# Mutating a nanobody against a regulator of polyketide synthase expression

The target is a regulator of polyketide synthase expression from Actinomycetes.

Target sequence: MLARELLPERALMGDASAIVALHTDVMRPLADAGPTLIETLDAYLDCGGAIEACARKLFVHPNTVRYRLKRITDFTGRDPTQPRDAYVLRVAATVGQLNYPTPH

Starting nanobody, numbered sequentially like the target: EVQLVESGGGLVQPGGSLRLSCAASGFTFRLYAMSWVRQAPGKGLEWVATITGRRSLTDYVDSVKGRFTISRDNAKKSLYLQMNSLRAEDTAVYYCARNPLGGDTFDYRGQGTLVTVSS

In silico complex, binder last:
Amino acid sequence: MLARELLPERALMGDASAIVALHTDVMRPLADAGPTLIETLDAYLDCGGAIEACARKLFVHPNTVRYRLKRITDFTGRDPTQPRDAYVLRVAATVGQLNYPTPH
Amino acid sequence: EVQLVESGGGLVQPGGSLRLSCAASGFTFRLYAMSWVRQAPGKGLEWVATITGRRSLTDYVDSVKGRFTISRDNAKKSLYLQMNSLRAEDTAVYYCARNPLGGDTFDYRGQGTLVTVSS
């Protein structure tokens, strides 16, 4: 069992190296691309993976959501439409916000 | 600064093949998704295909699936479109386009290369 496979569990237990790894692998690449991908990820996960509901919340076409999810996968290596990866992304976003809060 | 230069267009018969190339400069190529878009005579721009920068994830408009293949070479900063089984409706000016890092529509495109599919 690889330690990297348990990053979200380690981060939830307060393992600083796992928190840093999630930030480096997920949150930093997404933040460097600007706010759009992070906003789309948050909306998608909050909508329980419902593409059409996410698209309505963001005021975009469902195909735009699908495209941005593919971009999130490209930057992070985690596909939001896959349950384990969605969990990893959710934990990364949560611990990132708690440890690296966005100003204002 | 950002430059995208397409090449490889020409006249081809229906059923034929053509390979388009795009040379990119002025930006960190491997970080950006790249697209081919086309404009048929008297029509608006149509998205054809996209390939992502880091993991080369691809997507295509339905009308070209199975016939066109987008690819890239990040070391050569080059984008390609292999077009097989060409049809008259594929006649268009083809543009290499860069997608912004955030995944919105295109922020730069080249001058285009003309593909004519005619008997």
């Amino acid at each position: 069992m690889l330690a990297r496979e348990l990053l979200p569990e380690r981060a939830l237990m307060g393992d600083a190296s796992a928190i840093v790894a999630l930030h480096t692998d997920v949150m930093r690449p997404l933040a460097d691309a600007g706010p759009t991908l992070i906003e789309t990820l948050d909306a998608y996960l909050d909508c329980g993976g419902a593409i059409e509901a996410c698209a309505r919340k963001l005021f975009v076409h469902p195909n735009t959501v699908r495209y941005r999810l593919k971009r999130i996968t490209d930057f992070t290596g985690r596909d939001p439409t896959q349950p384990r990866d969605a969990y990893v992304l959710r934990v990364a976003a949560t611990v990132g916000q708690l440890n690296y809060p966005t100003p204002h | 600064e950002v430059q995208l230069v397409e090449s490889g267009g020409g006249l081809v018969q229906p059923g034929g093949s053509l390979r388009l190339s795009c040379a990119a400069s002025g930006f960190t190529f491997r970080l950006y998704a790249m697209s081919w878009v086309r404009q048929a005579p008297g029509k608006g721009l149509e998205w054809v295909a996209t390939i992502t920068g880091r993991r080369s994830l691809t997507d295509y408009v339905d009308s070209v699936k199975g016939r066109f293949t987008i690819s890239r070479d990040n070391a050569k900063k080059s984008l390609y479109l292999q077009m097989n089984s060409l049809r008259a409706e594929d006649t268009a000016v083809y543009y290499c386009a860069r997608n912004p890092l955030g995944g919105d529509t295109f922020d730069y495109r080249g001058q285009g290369t003309l593909v004519t599919v005619s008997s």

Every structure and outcome here is a computed prediction, untested by experiment.

## Step 1: R54I/D104P

Problem: What happens when the binder trades two charges for nonpolar residues, with R54I in CDR2 and D104P in CDR3?

Solution: The pair ranks better than the start and becomes the incumbent, the design that further mutations build on. I54 gives up arginine's hydrogen bond to the target's F75 backbone but rests against both D74 and F75. P104 exchanges a salt bridge with target R68 for packing on Y67. Neither mutation can be credited alone.

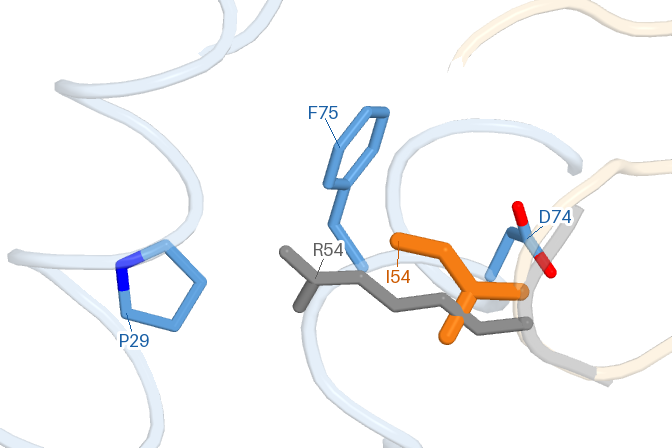
R54I near target P29, D74 and F75, with the old side chain gray, the new one orange and target residues blue. Here and below, any dashes link polar atoms that lie close in one sampled model; only those that persist from model to model count as bonds in the text.

## Step 2: Y32E/L57Y

Problem: How does the binder fare with Y32E/L57Y, an acid in CDR1 and an aromatic ring in CDR2?

Solution: It ranks worse, so the incumbent stays. Binder position 32 only grazes target R71 either way. Y57 keeps leucine's contacts with target T73 and D74 but loses K70, a possible cost that cannot be separated from the added charge.

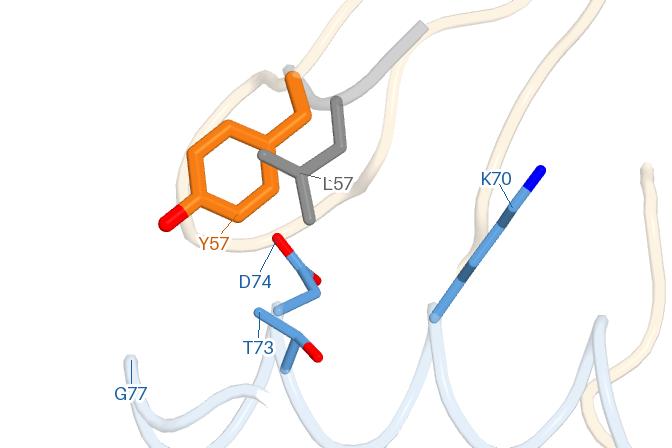
L57Y beside target K70, T73, D74 and G77.

## Step 3: R55Y

Problem: What does R55Y, replacing a CDR2 arginine with tyrosine, do?

Solution: It is predicted to weaken binding greatly and is dropped. R55 hydrogen-bonds with target D74 and lies against D74 and G77, whereas the variant cannot be placed reliably. A flexible, positive side chain may suit this helix end better than a rigid ring.

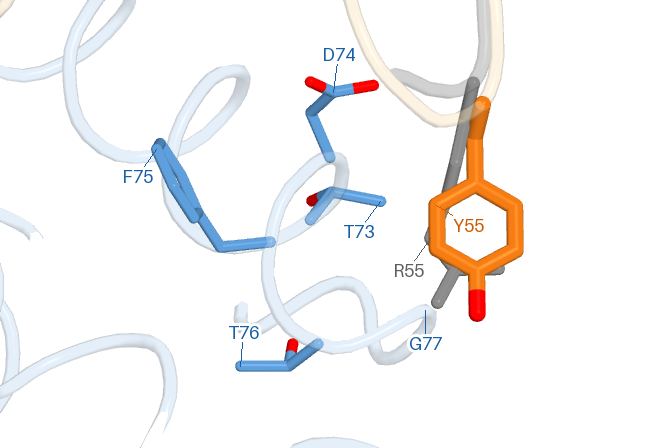
R55Y alongside target residues T73 through G77.

## Step 4: Y32R

Problem: What if Y32R puts a positive charge in CDR1?

Solution: The variant ranks far worse, with no dependable binding pose. Y32 scarcely reaches target R71, so lost contacts explain little. Arginine might repel R71, or tyrosine might support the binder's own loop.

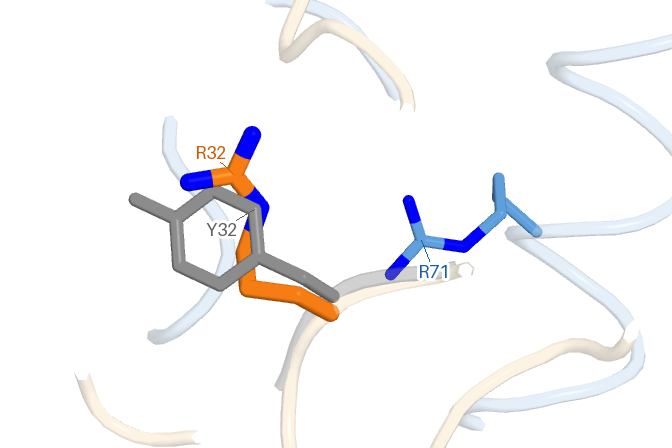
Y32R laid onto the earlier pose, near target R71.

## Step 5: T52N/P104L

Problem: How does T52N/P104L, altering CDR2 and CDR3 together, compare with the incumbent?

Solution: It ranks far worse and is discarded. T52 hydrogen-bonds to target D74 and packs against K70 and D74, while the binder's P104 meets target Y67. The variant's placement is too uncertain to show which mutation does the damage.

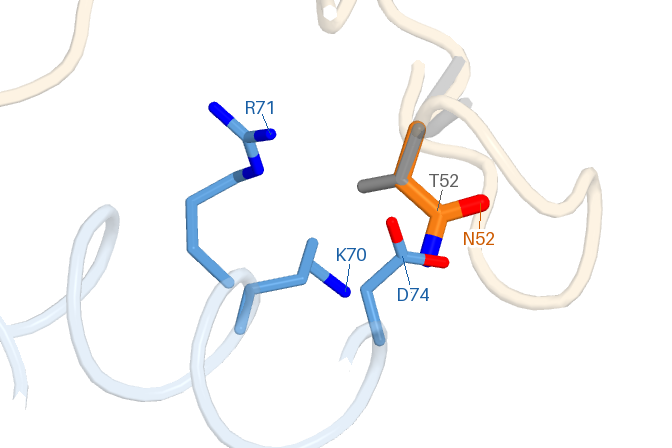
T52N laid onto the earlier pose, near target K70, R71 and D74.

## Step 6: G102D

Problem: What follows when G102D gives a CDR3 glycine a short acidic side chain?

Solution: The mutation is predicted to strengthen binding and joins the incumbent. D102 retains glycine's backbone hydrogen bond to target R68 and adds contact with T36. Its negative charge plausibly suits the nearby arginine too.

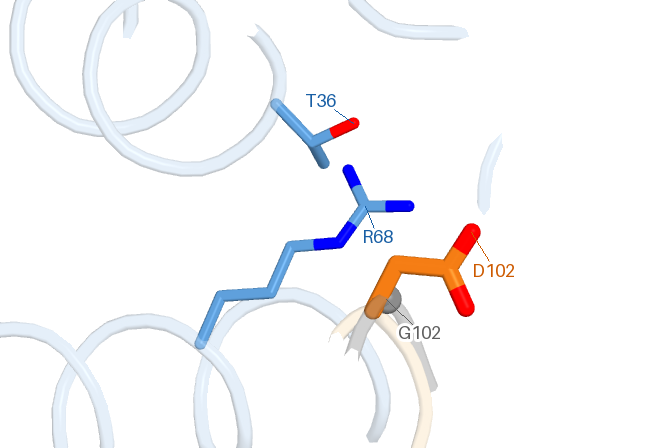
G102D with target T36 and R68.

## Step 7: G103I/P104V

Problem: How does CDR3 take two branched hydrophobic residues, G103I/P104V?

Solution: This pair ranks far worse, leaving the incumbent in place. I103 packs on target Y67 but loses glycine's backbone hydrogen bond to it. V104 makes no consistent contact where proline touched target T64 and Y67. Either loss could matter.

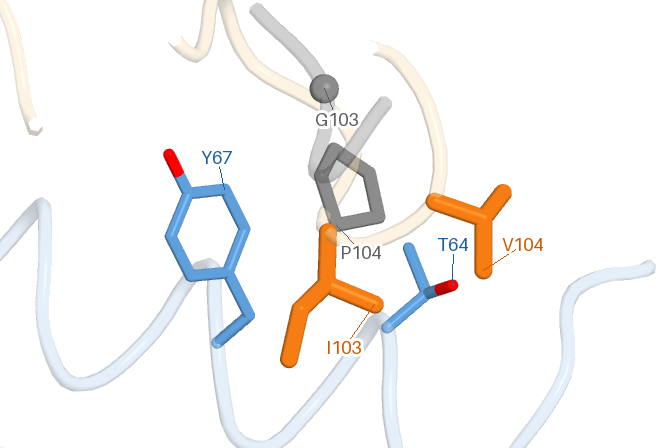
G103I/P104V near target T64 and Y67, with the old binder laid onto the new pose.

## Step 8: D102W

Problem: What if D102W turns that CDR3 aspartate into tryptophan?

Solution: Predicted binding weakens sharply, so D102 stays. Aspartate contacts target T36 and R68, while the tryptophan variant yields no trustworthy complex. Since glycine and aspartate both fit, the large ring probably lacks room.

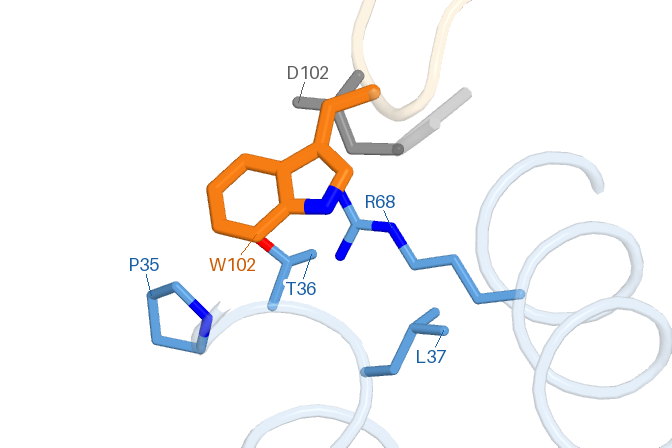
D102W laid onto the earlier pose, near target P35, T36, L37 and R68.

## Step 9: G103W

Problem: How does tryptophan fare one position along, as G103W?

Solution: It ranks better and is carried forward. Glycine's backbone hydrogen bond to target Y67 gives way to one with T64, and the ring settles against N63 and Y67. Covering this helix face seems to outweigh losses nearby, including binder D102's backbone bond to target R68.

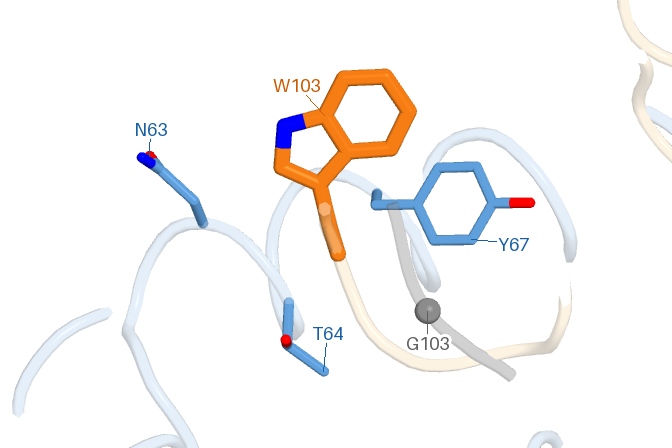
G103W with target N63, T64 and Y67.

## Step 10: A33D/W103G

Problem: What comes of A33D/W103G, which adds an acid to CDR1 and restores the CDR3 glycine?

Solution: The design ranks far worse and is set aside. No reliable pose emerges. In the incumbent, binder A33 sits against target Y67 and R71, where aspartate may be hard to bury, but removing W103's packing could also be responsible.

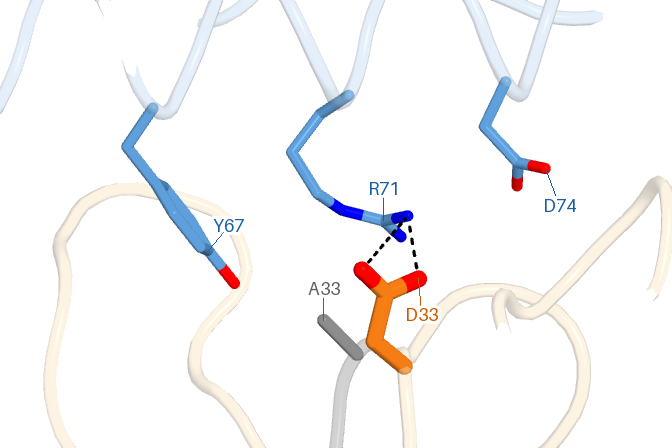
Binder mutation A33D near target Y67, R71 and D74.

## Step 11: L57W

Problem: What is the effect of enlarging the CDR2 leucine through L57W?

Solution: It is predicted to weaken binding, and leucine remains. L57 spans target K70, T73 and D74, but tryptophan reaches only T73. Tyrosine also lost K70, suggesting that aromatic rings fit this patch less well.

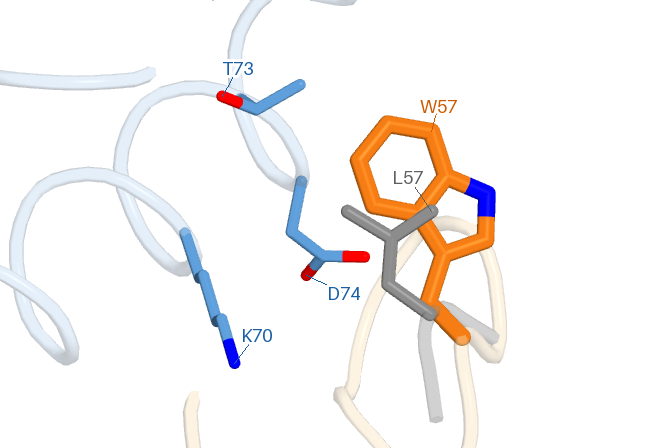
L57W beside target K70, T73 and D74.

## Step 12: L101T

Problem: What happens when L101T makes a CDR3 side chain smaller and more polar?

Solution: The variant ranks worse and is not kept. Leucine's packing against target T36, L37 and R71 disappears, and its backbone hydrogen bond shifts from R68 to R71. Threonine is probably too short to fill this space between helices.

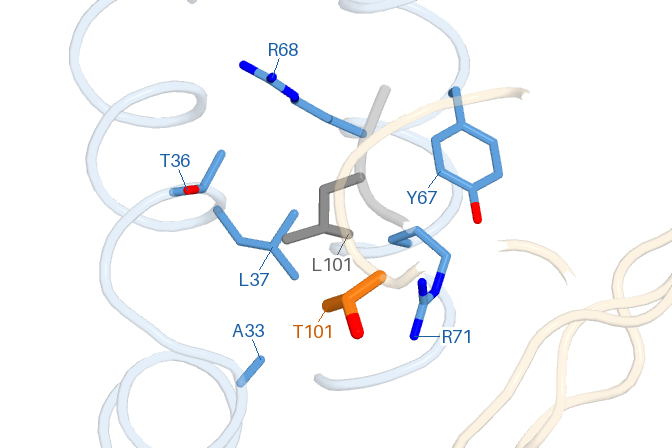
L101T among target A33, T36, L37, Y67, R68 and R71.

## Step 13: N99I

Problem: How does N99I, a hydrophobic replacement early in CDR3, perform?

Solution: It ranks far worse, so N99 stays. Asparagine only brushes target Y67 and R71. Isoleucine packs on Y67, but binder A33 loses target R71 and binder L57 loses target K70. The local gain may unsettle the wider fit.

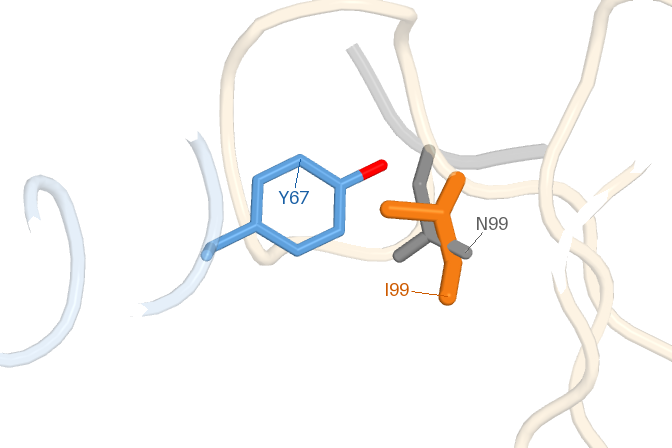
N99I near target Y67.

## Step 14: P100T

Problem: What if P100T exchanges a CDR3 proline for threonine?

Solution: This design ranks better and takes over as incumbent. Both residues make the same backbone hydrogen bond to target Y67, so the contacts do not explain the gain.

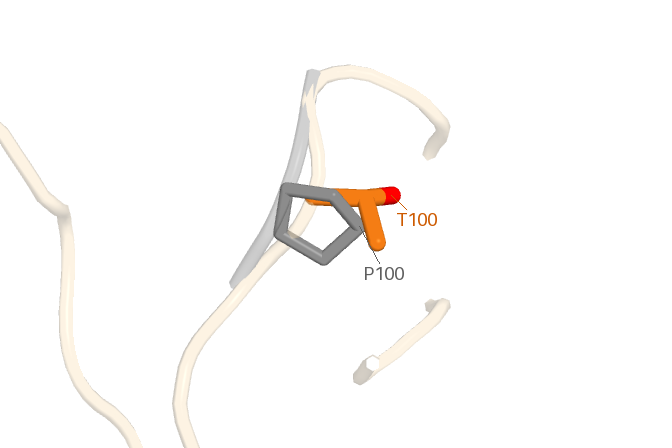
P100T, with no target residue close enough to draw.

## Step 15: T100G

Problem: What does removing that side chain with T100G do?

Solution: Binding is predicted to weaken greatly, and threonine is retained. T100 bonds to target Y67 through its backbone, yet the glycine variant has no convincing pose. Proline and threonine both restrict the backbone more than glycine, which may leave the loop too mobile.

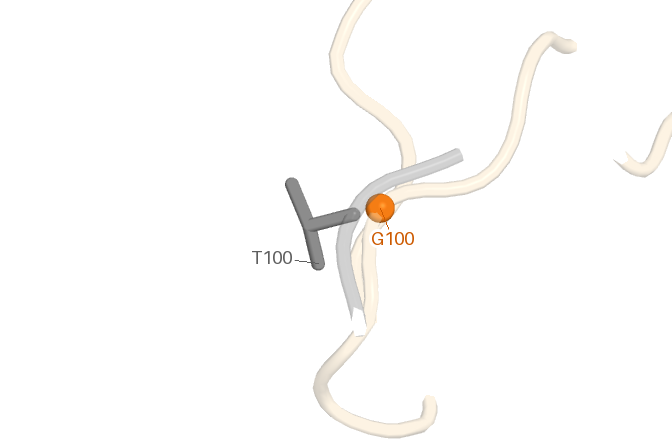
T100G, with no target residue within drawing range.

## Step 16: L57I/W103G

Problem: How does L57I/W103G, pairing a leucine isomer in CDR2 with glycine in CDR3, fare?

Solution: It ranks far worse, and the incumbent stands. I57 preserves contact with target K70, T73 and D74. G103 only skims target T64 and Y67, and binder L101 loses target T36 and L37. The missing tryptophan is a plausible cause, though this step does not isolate it.

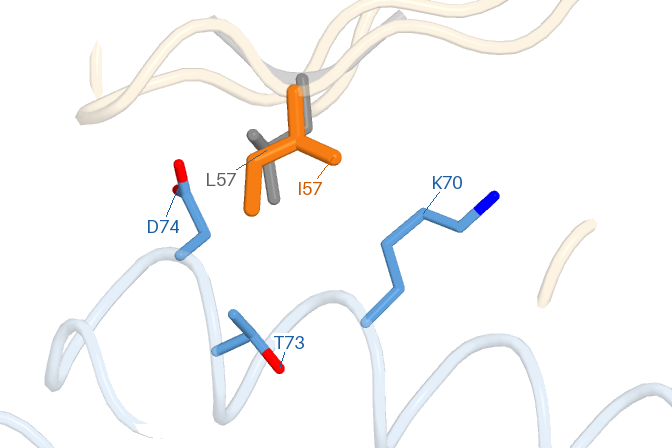
L57I beside target K70, T73 and D74.

## R54I/P100T/G102D/G103W/D104P

The best design carries these mutations, ranks far better than the start and has a confidently predicted interface.

Final sequence: EVQLVESGGGLVQPGGSLRLSCAASGFTFRLYAMSWVRQAPGKGLEWVATITGIRSLTDYVDSVKGRFTISRDNAKKSLYLQMNSLRAEDTAVYYCARNTLDWPTFDYRGQGTLVTVSS

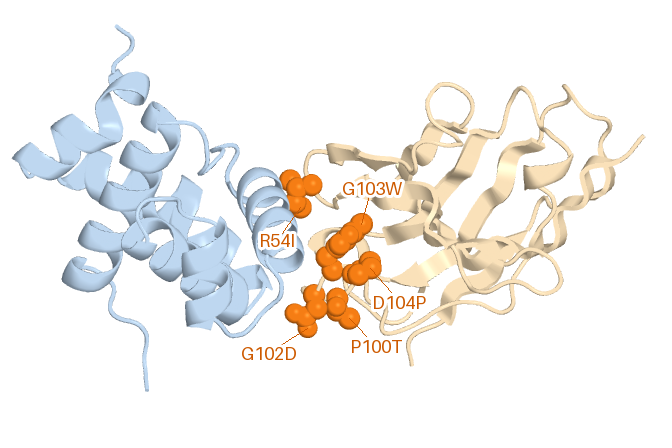
The final complex, with the target pale blue, the binder pale orange and side chains that differ from the start as orange spheres.

In CDR2, the predictions favor hydrogen bonds to target D74 from binder T52 and the backbone of positions 53 to 55. Around these sit I54 against target F75, R55 at the helix end, and aliphatic L57 across target K70, T73 and D74.

In CDR3, they favor threonine at 100, leucine at 101 against target T36, L37 and R71, and a short acid at 102, which finally forms a salt bridge with R68. Tryptophan at 103 covers target N63 and Y67. Binder I54 and P104 are supported only as a pair.

The predictions argue against aromatics at binder positions 55, 57 and 102, charge at 32, isoleucine at 99, glycine at 100 or 103, and a small polar residue at 101.